# Mutating a minibinder against a viral histone-like protein

The target is a viral histone-like protein from Bacteroidales.

Target sequence: MSLMYHLVQRPDKSEGAAEDAKLYYGQVRVRQQITFDQLCETIADRSTASKGDVQVVLDGLIHVLNQQLQNGNSVQMGDFGSFRMSCGSRGVINKEDFDTSLFKKGKIIFTPGAKLKNMAAQPKFERIEVVKEADDGTV

Starting minibinder sequence: SRKELKEILKEALKWFRKFVDENMDLFQEYVAKRYKGGKGYSPEIVKKAIDELFEGFDKFIEIEFEDQ

Backbone model:
Amino acid sequence: MSLMYHLVQRPDKSEGAAEDAKLYYGQVRVRQQITFDQLCETIADRSTASKGDVQVVLDGLIHVLNQQLQNGNSVQMGDFGSFRMSCGSRGVINKEDFDTSLFKKGKIIFTPGAKLKNMAAQPKFERIEVVKEADDGTV
Amino acid sequence: SRKELKEILKEALKWFRKFVDENMDLFQEYVAKRYKGGKGYSPEIVKKAIDELFEGFDKFIEIEFEDQ
């Protein structure tokens, strides 16, 4: 179990670096996207519930979670982490000028618990190579 | 480690199950509203499906993390 990464070059903006200096950085890549439909099929294969029942239950879970978050409740999941809403606003000088239209788009914030953070801090890495065919013969 | 991830996921399932149980009325109300057609989703059937889903997840986690 490992994170896939490849290398990218970016300008070196540190003090004292030459104007055209560049550094290589690792960039983690997503191995593959698992769709909701694929997830529901996998779960149904391991239970007596139909794929449709799995979808209903997961859809209900997402809805109730969102409803609790929109009500301003945090949802605590112990050592896994917690969920909360975050929403900033633009400012006004006078209180009388404040209106809810000044709120920015809300965000759902997941804060990983300590155990999950510790695990994420020390992943294993696997470098991927982009296999290039010789495209012009110069290499 | 894989062992730490397994324990985190098992704990997460316990909390998600508790969350569903504490909000069962809202859950059942939404499902009835969202899936109005047919006779498939009585409160009892929904609860049974939840039980089977979480049992399936627990079994899946045990199998997936058993081999190192």
């Amino acid at each position: 179990m490992s994170l896939m990464y490849h290398l990218v070059q970016r300008p070196d903006k540190s003090e004292g670096a030459a104007e055209d200096a560049k550094l290589y950085y690792g960039q983690v890549r997503v191995r593959q996207q698992i769709t909701f439909d694929q997830l529901c099929e996998t779960i149904a294969d391991r239970s007596t519930a139909s794929k449709g029942d799995v979808q209903v239950v997961l859809d209900g879970l997402i809805h109730v979670l969102n409803q609790q978050l929109q009500n301003g409740n945090s949802v605590q999941m112990g050592d896994f982490g917690s969920f909360r809403m975050s929403c900033g606003s633009r400012g006004v000088i006078n209180k009388e000028d404040f209106d809810t239209s000044l709120f920015k788009k809300g965000k759902i914030i997941f804060t990983p618990g300590a155990k999950l953070k510790n695990m994420a801090a020390q992943p294993k890495f696997e470098r991927i190579e982009v296999v290039k065919e010789a495209d012009d013969g110069t290499v | 480690s894989r062992k730490e991830l397994k324990e985190i996921l098992k704990e997460a399932l316990k909390w998600f199950r508790k969350f569903v149980d504490e909000n069962m009325d809202l859950f059942q109300e939404y499902v009835a509203k969202r899936y109005k057609g047919g006779k498939g989703y009585s409160p009892e059937i929904v609860k049974k499906a939840i039980d089977e889903l979480f049992e399936g997840f627990d079994k899946f986690i045990e199998i997936e993390f058993e081999d190192q």

All structures and binding outcomes here are computed predictions, and none has been tested by experiment.

Variant 1. Versus the starting design, mutating leucine 26 to glutamate is predicted to improve binding. This position lies in the binder's first helix, where leucine only grazes target Val64, Gln67 and Gln68. Glutamate rests against target His63, Val64 and Gln67 and hydrogen-bonds to His63 and Gln67, so a polar side chain probably suits this patch better. The variant becomes the template, the best design so far, on which further mutations are made.

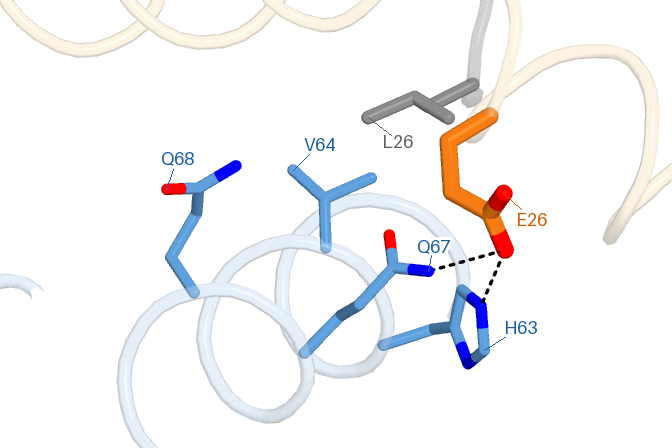
Leucine 26 to glutamate beside target His63, Val64, Gln67 and Gln68, with the old side chain in gray, the new one in orange and target residues in blue. Each close-up shows one of several predicted models, with close polar atoms joined by dashes; the text goes by what most predictions agree on, which may be fewer bonds.

Variant 2. Mutating valine 31 to glutamine seems, in the model, to diminish affinity sharply. Valine, in the first helix, sits against target Val56, and the variant cannot be placed reliably on the target. A longer, polar side chain may fit poorly at this small hydrophobic contact. The template keeps valine.

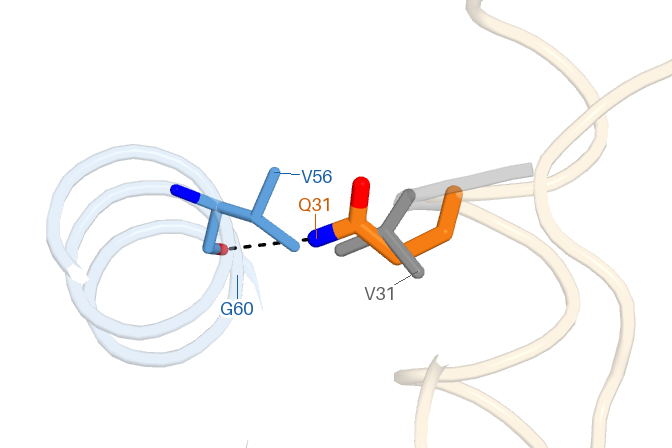
Valine 31 to glutamine, with target Val56 and Gly60.

Variant 3. Judged against the template, tyrosine 41 to valine confers diminished predicted binding. From the loop between the binder's helices, tyrosine hydrogen-bonds to target Asp53 and touches Val56, whereas valine makes no lasting contact. Binder Tyr30, Arg34 and Tyr35 also lose their polar bonds to target Asp59. A few contacts form elsewhere, but the wider disruption probably outweighs them, and tyrosine stays.

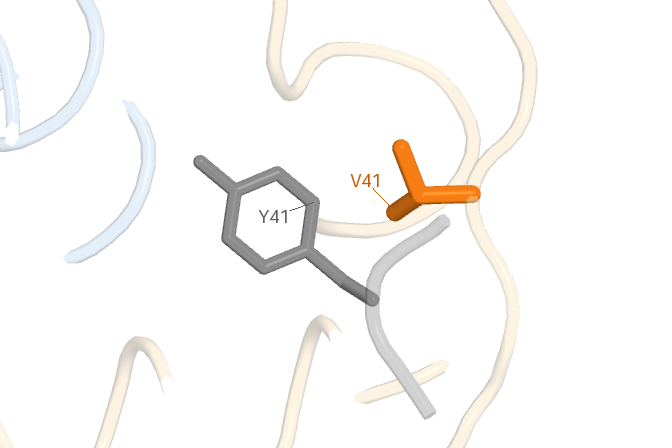
Tyrosine 41 to valine, with the old binder laid onto the new pose and no target residue near enough to draw.

Variant 4. After alanine 12 to histidine, predicted binding deteriorates greatly. Alanine's methyl group, on the first helix, meets target Phe80. With histidine there is no dependable model of the complex, which suggests too little room for a polar ring. Alanine is retained.

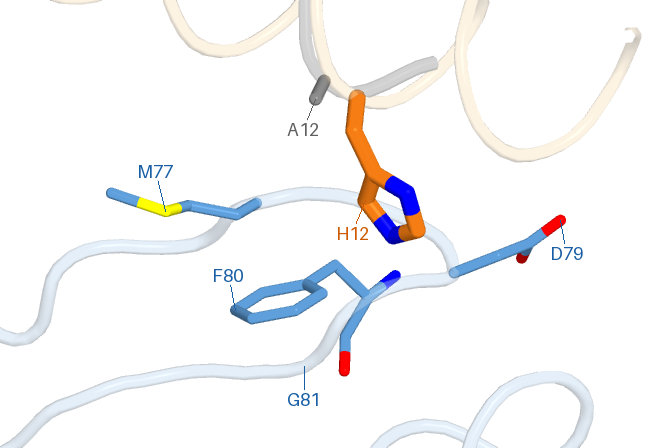
Alanine 12 to histidine, with target Met77, Asp79, Phe80 and Gly81.

Variant 5. Leucine 5 to tyrosine, glutamate 11 to aspartate, phenylalanine 19 to aspartate and glutamate 55 to aspartate are together predicted to be very unfavorable for binding. In the template's first helix, Leu5 touches target Met119, Glu11 lies near the like-charged target Asp79, and Phe19 nestles among target Leu61, Val64, Leu65, Gln68, Val75 and Met77. Binder Glu55, in the second helix, has little contact. The variant's position on the target is uncertain. Putting a charge in the greasy site of binder Phe19 is a plausible cause, but no mutation is tested alone. All are dropped.

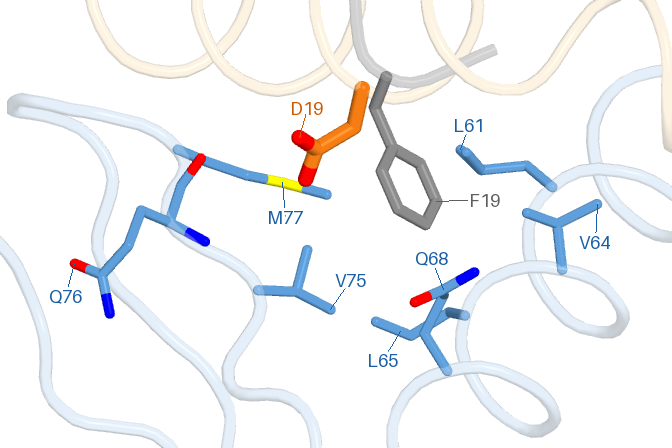
Phenylalanine 19 to aspartate, laid onto the earlier design's pose, with target Leu61, Val64, Leu65, Gln68, Val75, Gln76 and Met77.

Variant 6. Versus the template, a variant combining glutamate 11 to methionine, glutamate 26 to tyrosine, phenylalanine 57 to tryptophan and lysine 59 to serine is expected to bind far worse. It removes a like charge near target Asp79 but replaces the hydrogen-bonding binder Glu26. It also changes second-helix residues that touch target Ile43 (binder Phe57) and Arg46 (binder Lys59). No reliable complex emerges, the cause cannot be singled out, and the template stands.

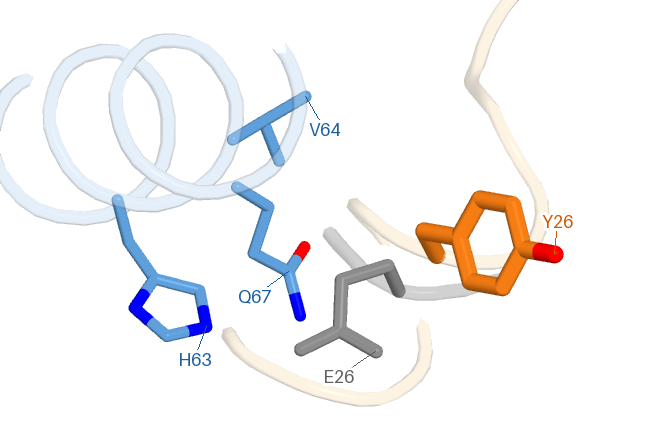
Glutamate 26 to tyrosine, with target His63, Val64 and Gln67.

Variant 7. Phenylalanine 16 to tyrosine seems to diminish predicted affinity. This first-helix ring lies against target Leu61, Met77 and Phe80, and the variant has no well-defined binding mode. Tyrosine adds only a hydroxyl, which may be costly to bury among nonpolar side chains. Phenylalanine stays.

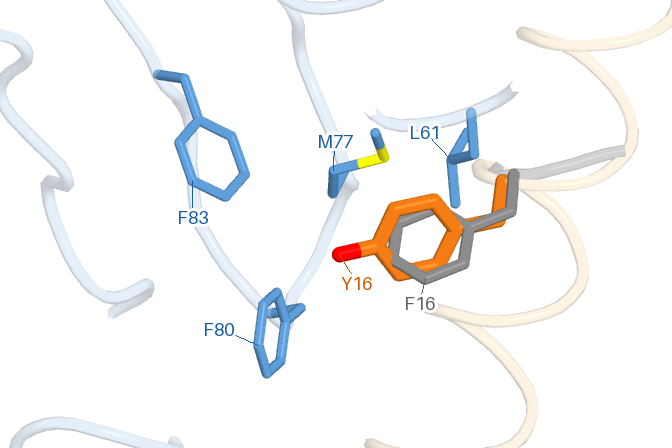
Phenylalanine 16 to tyrosine, with target Leu61, Met77, Phe80 and Phe83.

Variant 8. Judged against the template, tyrosine 35 to leucine confers weaker computed binding. This loop tyrosine leans on target Val56 and Asp59 and hydrogen-bonds to the latter. The variant's placement is doubtful, perhaps because leucine cannot supply that bond. The mutation is discarded.

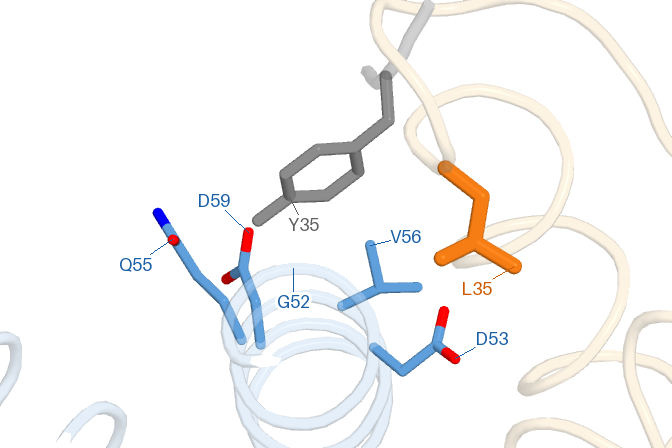
Tyrosine 35 to leucine, laid onto the earlier design's pose, with target Gly52, Asp53, Gln55, Val56 and Asp59.

Variant 9. Modelled binding deteriorates after glutamate 52 to valine. Glutamate, in the second helix, hydrogen-bonds to target Thr48 and touches Ala49, although it sits near the like-charged target Asp53. Valine only brushes target Thr48, and binder Tyr35 loses its packing against target Asp59. The short, branched side chain may reach too little of the target or suit the helix poorly. Glutamate remains.

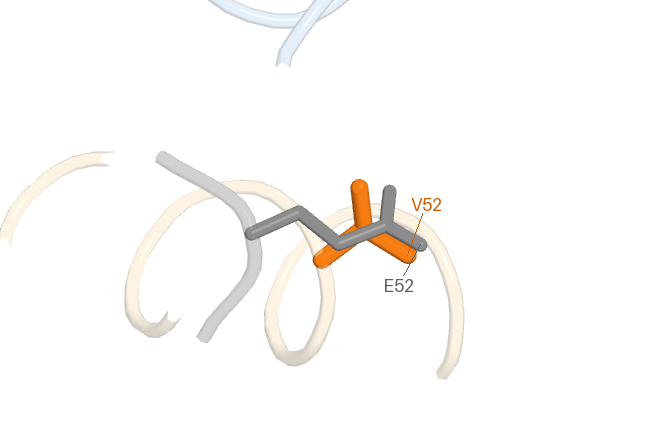
Glutamate 52 to valine, with the old binder laid onto the new pose and no target residue within drawing range.

Variant 10. The predicted effect of leucine 53 to valine is strongly favorable for binding. In the second helix, leucine contacts target Val54, Val57 and Leu58, while valine keeps Val54 and Val57. Binder Phe57 now reaches target Leu58, binder Phe27 meets target Leu61, and binder Ala49 meets target Asp53, though binder Asn23 loses packing against target Gln68. The smaller side chain may let its neighbors settle closer. This variant becomes the template.

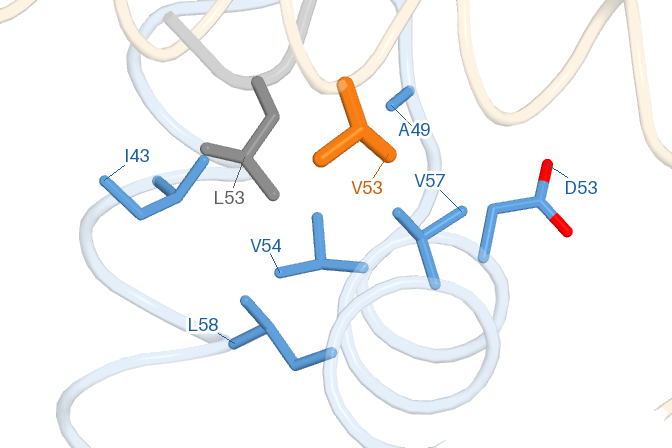
Leucine 53 to valine, with target Ile43, Ala49, Asp53, Val54, Val57 and Leu58.

Variant 11. Versus the new template, phenylalanine 16 to leucine is predicted to bind about equally well. Leucine keeps target Leu61 and Met77 but loses Phe80. Nearby, binder Val20 gains target Leu61 and binder Phe19 loses target Met77. Set beside the tyrosine result, this suggests that nonpolar character matters more here than an aromatic ring. The template is unchanged.

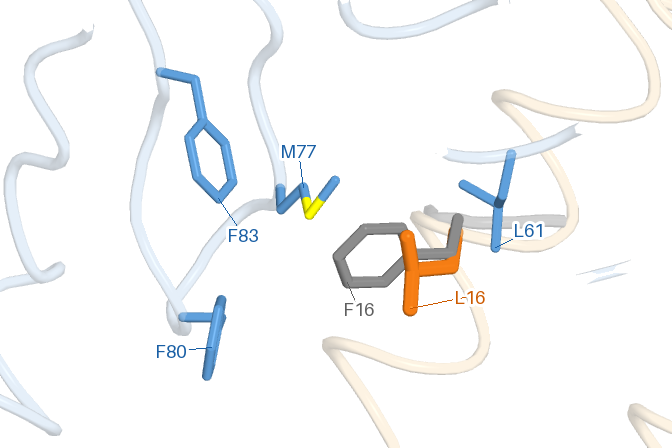
Phenylalanine 16 to leucine, with target Leu61, Met77, Phe80 and Phe83.

Variant 12. Tryptophan 15 to glutamate, alanine 49 to leucine, glutamate 52 to tyrosine and lysine 59 to leucine together seem to leave predicted affinity intact. In the first helix, Glu15 keeps target Met77 but loses Gly78. In the second, Leu49 extends to target Val56 and Val57, Tyr52 hydrogen-bonds to the backbone of target Thr48, and Leu59 touches target Ser47. However, binder Tyr41 loses its target contacts and binder Ile50 loses target Val57. Gains and losses may cancel, and nothing is carried forward.

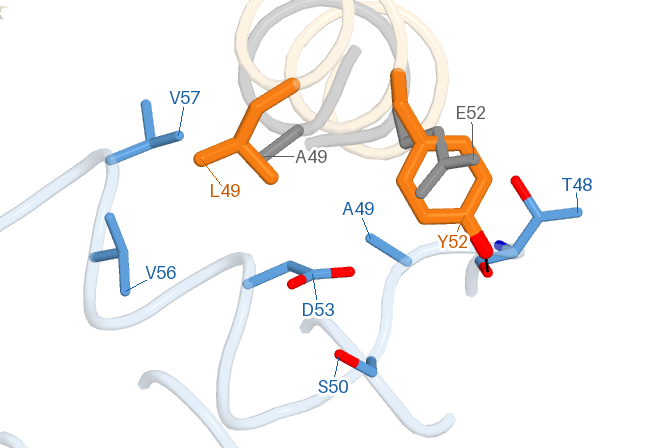
Glutamate 52 to tyrosine and alanine 49 to leucine, with target Thr48, Ala49, Ser50, Asp53, Val56 and Val57.

Variant 13. Judged against the template, glutamate 52 to leucine confers no clear change in predicted binding. Both residues touch target Ala49, and removing the charge near target Asp53 brings no evident benefit. Leucine is longer and more helix-friendly than valine, which may explain why it is tolerated, although the templates differ. Glutamate is kept.

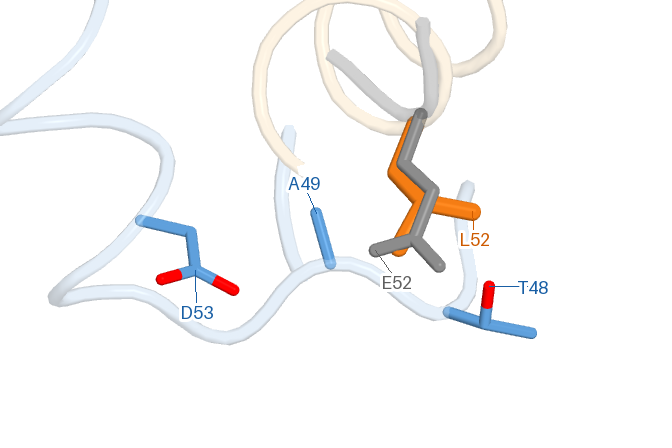
Glutamate 52 to leucine, with target Thr48, Ala49 and Asp53.

Variant 14. After phenylalanine 19 to leucine, glutamate 26 to glutamine, phenylalanine 27 to leucine and valine 53 to histidine, computed binding deteriorates severely. Binder Phe19 and Phe27 cover much of the target's hydrophobic surface around Leu61 and Val64, binder Glu26 bonds to target His63, and binder Val53 meets target Val54 and Val57. The variant cannot be positioned with any certainty. Shrinking the rings or adding a bulky polar group could each be responsible, and the set is rejected.

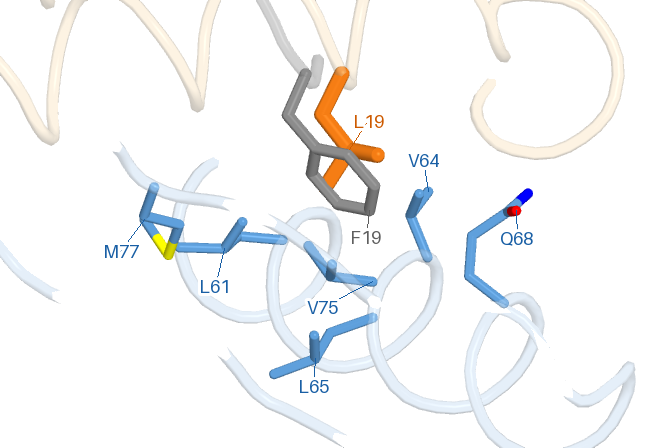
Phenylalanine 19 to leucine, with target Leu61, Val64, Leu65, Gln68, Val75 and Met77.

Variant 15. Tryptophan 15 to phenylalanine is predicted to be neutral for binding. Either ring lies against Met77 and Gly78 on a target strand, so tryptophan's extra bulk appears unnecessary. The template stays as it is.

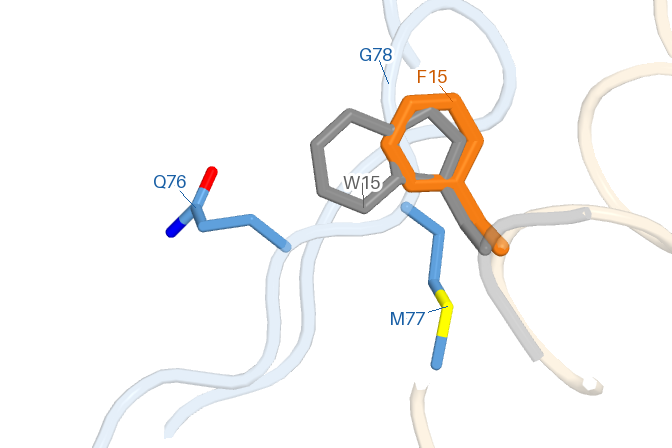
Tryptophan 15 to phenylalanine, with target Gln76, Met77 and Gly78.

Variant 16. Versus the template, a variant with tryptophan 15 to asparagine, arginine 34 to lysine, lysine 59 to arginine and phenylalanine 60 to leucine is predicted to bind better. In the first helix, Asn15 gives up target Gly78 but hydrogen-bonds to the backbone of target Met77, and Lys34 preserves the salt bridge to target Asp59. In the second, Arg59 bonds to the backbone of target Arg46, a residue lysine scarcely reached, while Leu60 keeps target Thr42 and loses Ile43. The new backbone bonds may account for the gain, but no mutation is isolated. All are carried into the new template.

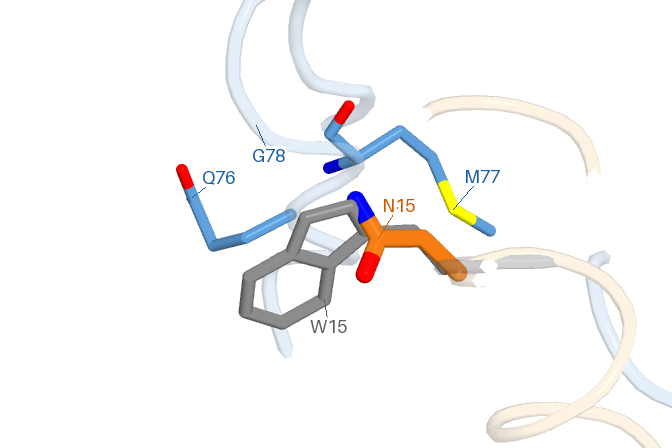
Tryptophan 15 to asparagine, with target Gln76, Met77 and Gly78.

Variant 17. Alanine 32 to arginine seems to leave modelled affinity intact. Neither side chain at this first-helix position makes a persistent target contact, which probably explains the indifference. Alanine stays.

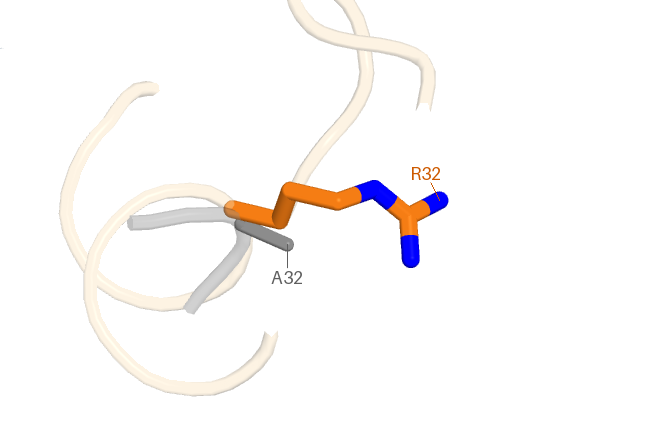
Alanine 32 to arginine, with no target residue close enough to draw.

The best design overall is variant 16, which also carries the mutations of variants 1 and 10. Its interface is modelled with confidence, and it is predicted to bind far better than the starting design.

Final sequence: SRKELKEILKEALKNFRKFVDENMDEFQEYVAKKYKGGKGYSPEIVKKAIDEVFEGFDRLIEIEFEDQ

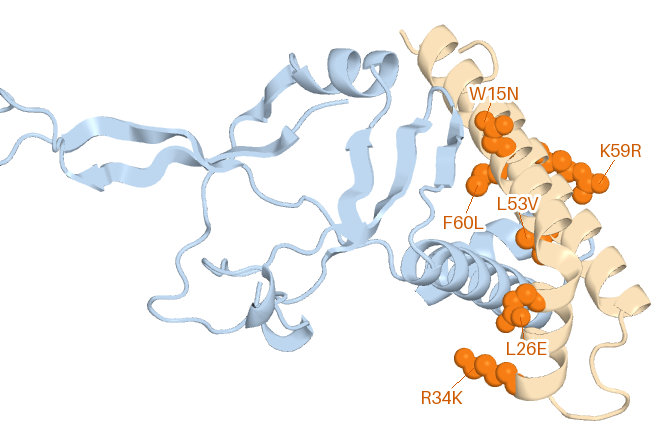
The final complex, with the target in pale blue, the binder in pale orange and side chains that differ from the start as orange spheres.

For this target, the predictions favor a closely fitted hydrophobic core. Binder Phe16, Phe19 and Phe27 cover the surface formed by target Val57, Leu61, Val64, Met77 and Phe80, with leucine an acceptable substitute at position 16. Compact nonpolar residues are preferred at binder positions 12, 31 and 53, facing target Phe80, Val56 and Val54 respectively.

Around that core, the predictions favor polar partners: binder Glu26 for target His63, binder Tyr30, Tyr35 and a positive charge at position 34 for target Asp59, and binder Tyr41 for target Asp53. Backbone hydrogen bonds from binder Asn15 and Arg59 look useful, though they are supported only as part of a group. Binder positions 15 and 32 tolerate change, as does 52 apart from valine. The predictions argue against larger or more polar side chains at binder positions 12, 16 and 31, and against swapping the loop tyrosines for aliphatic residues.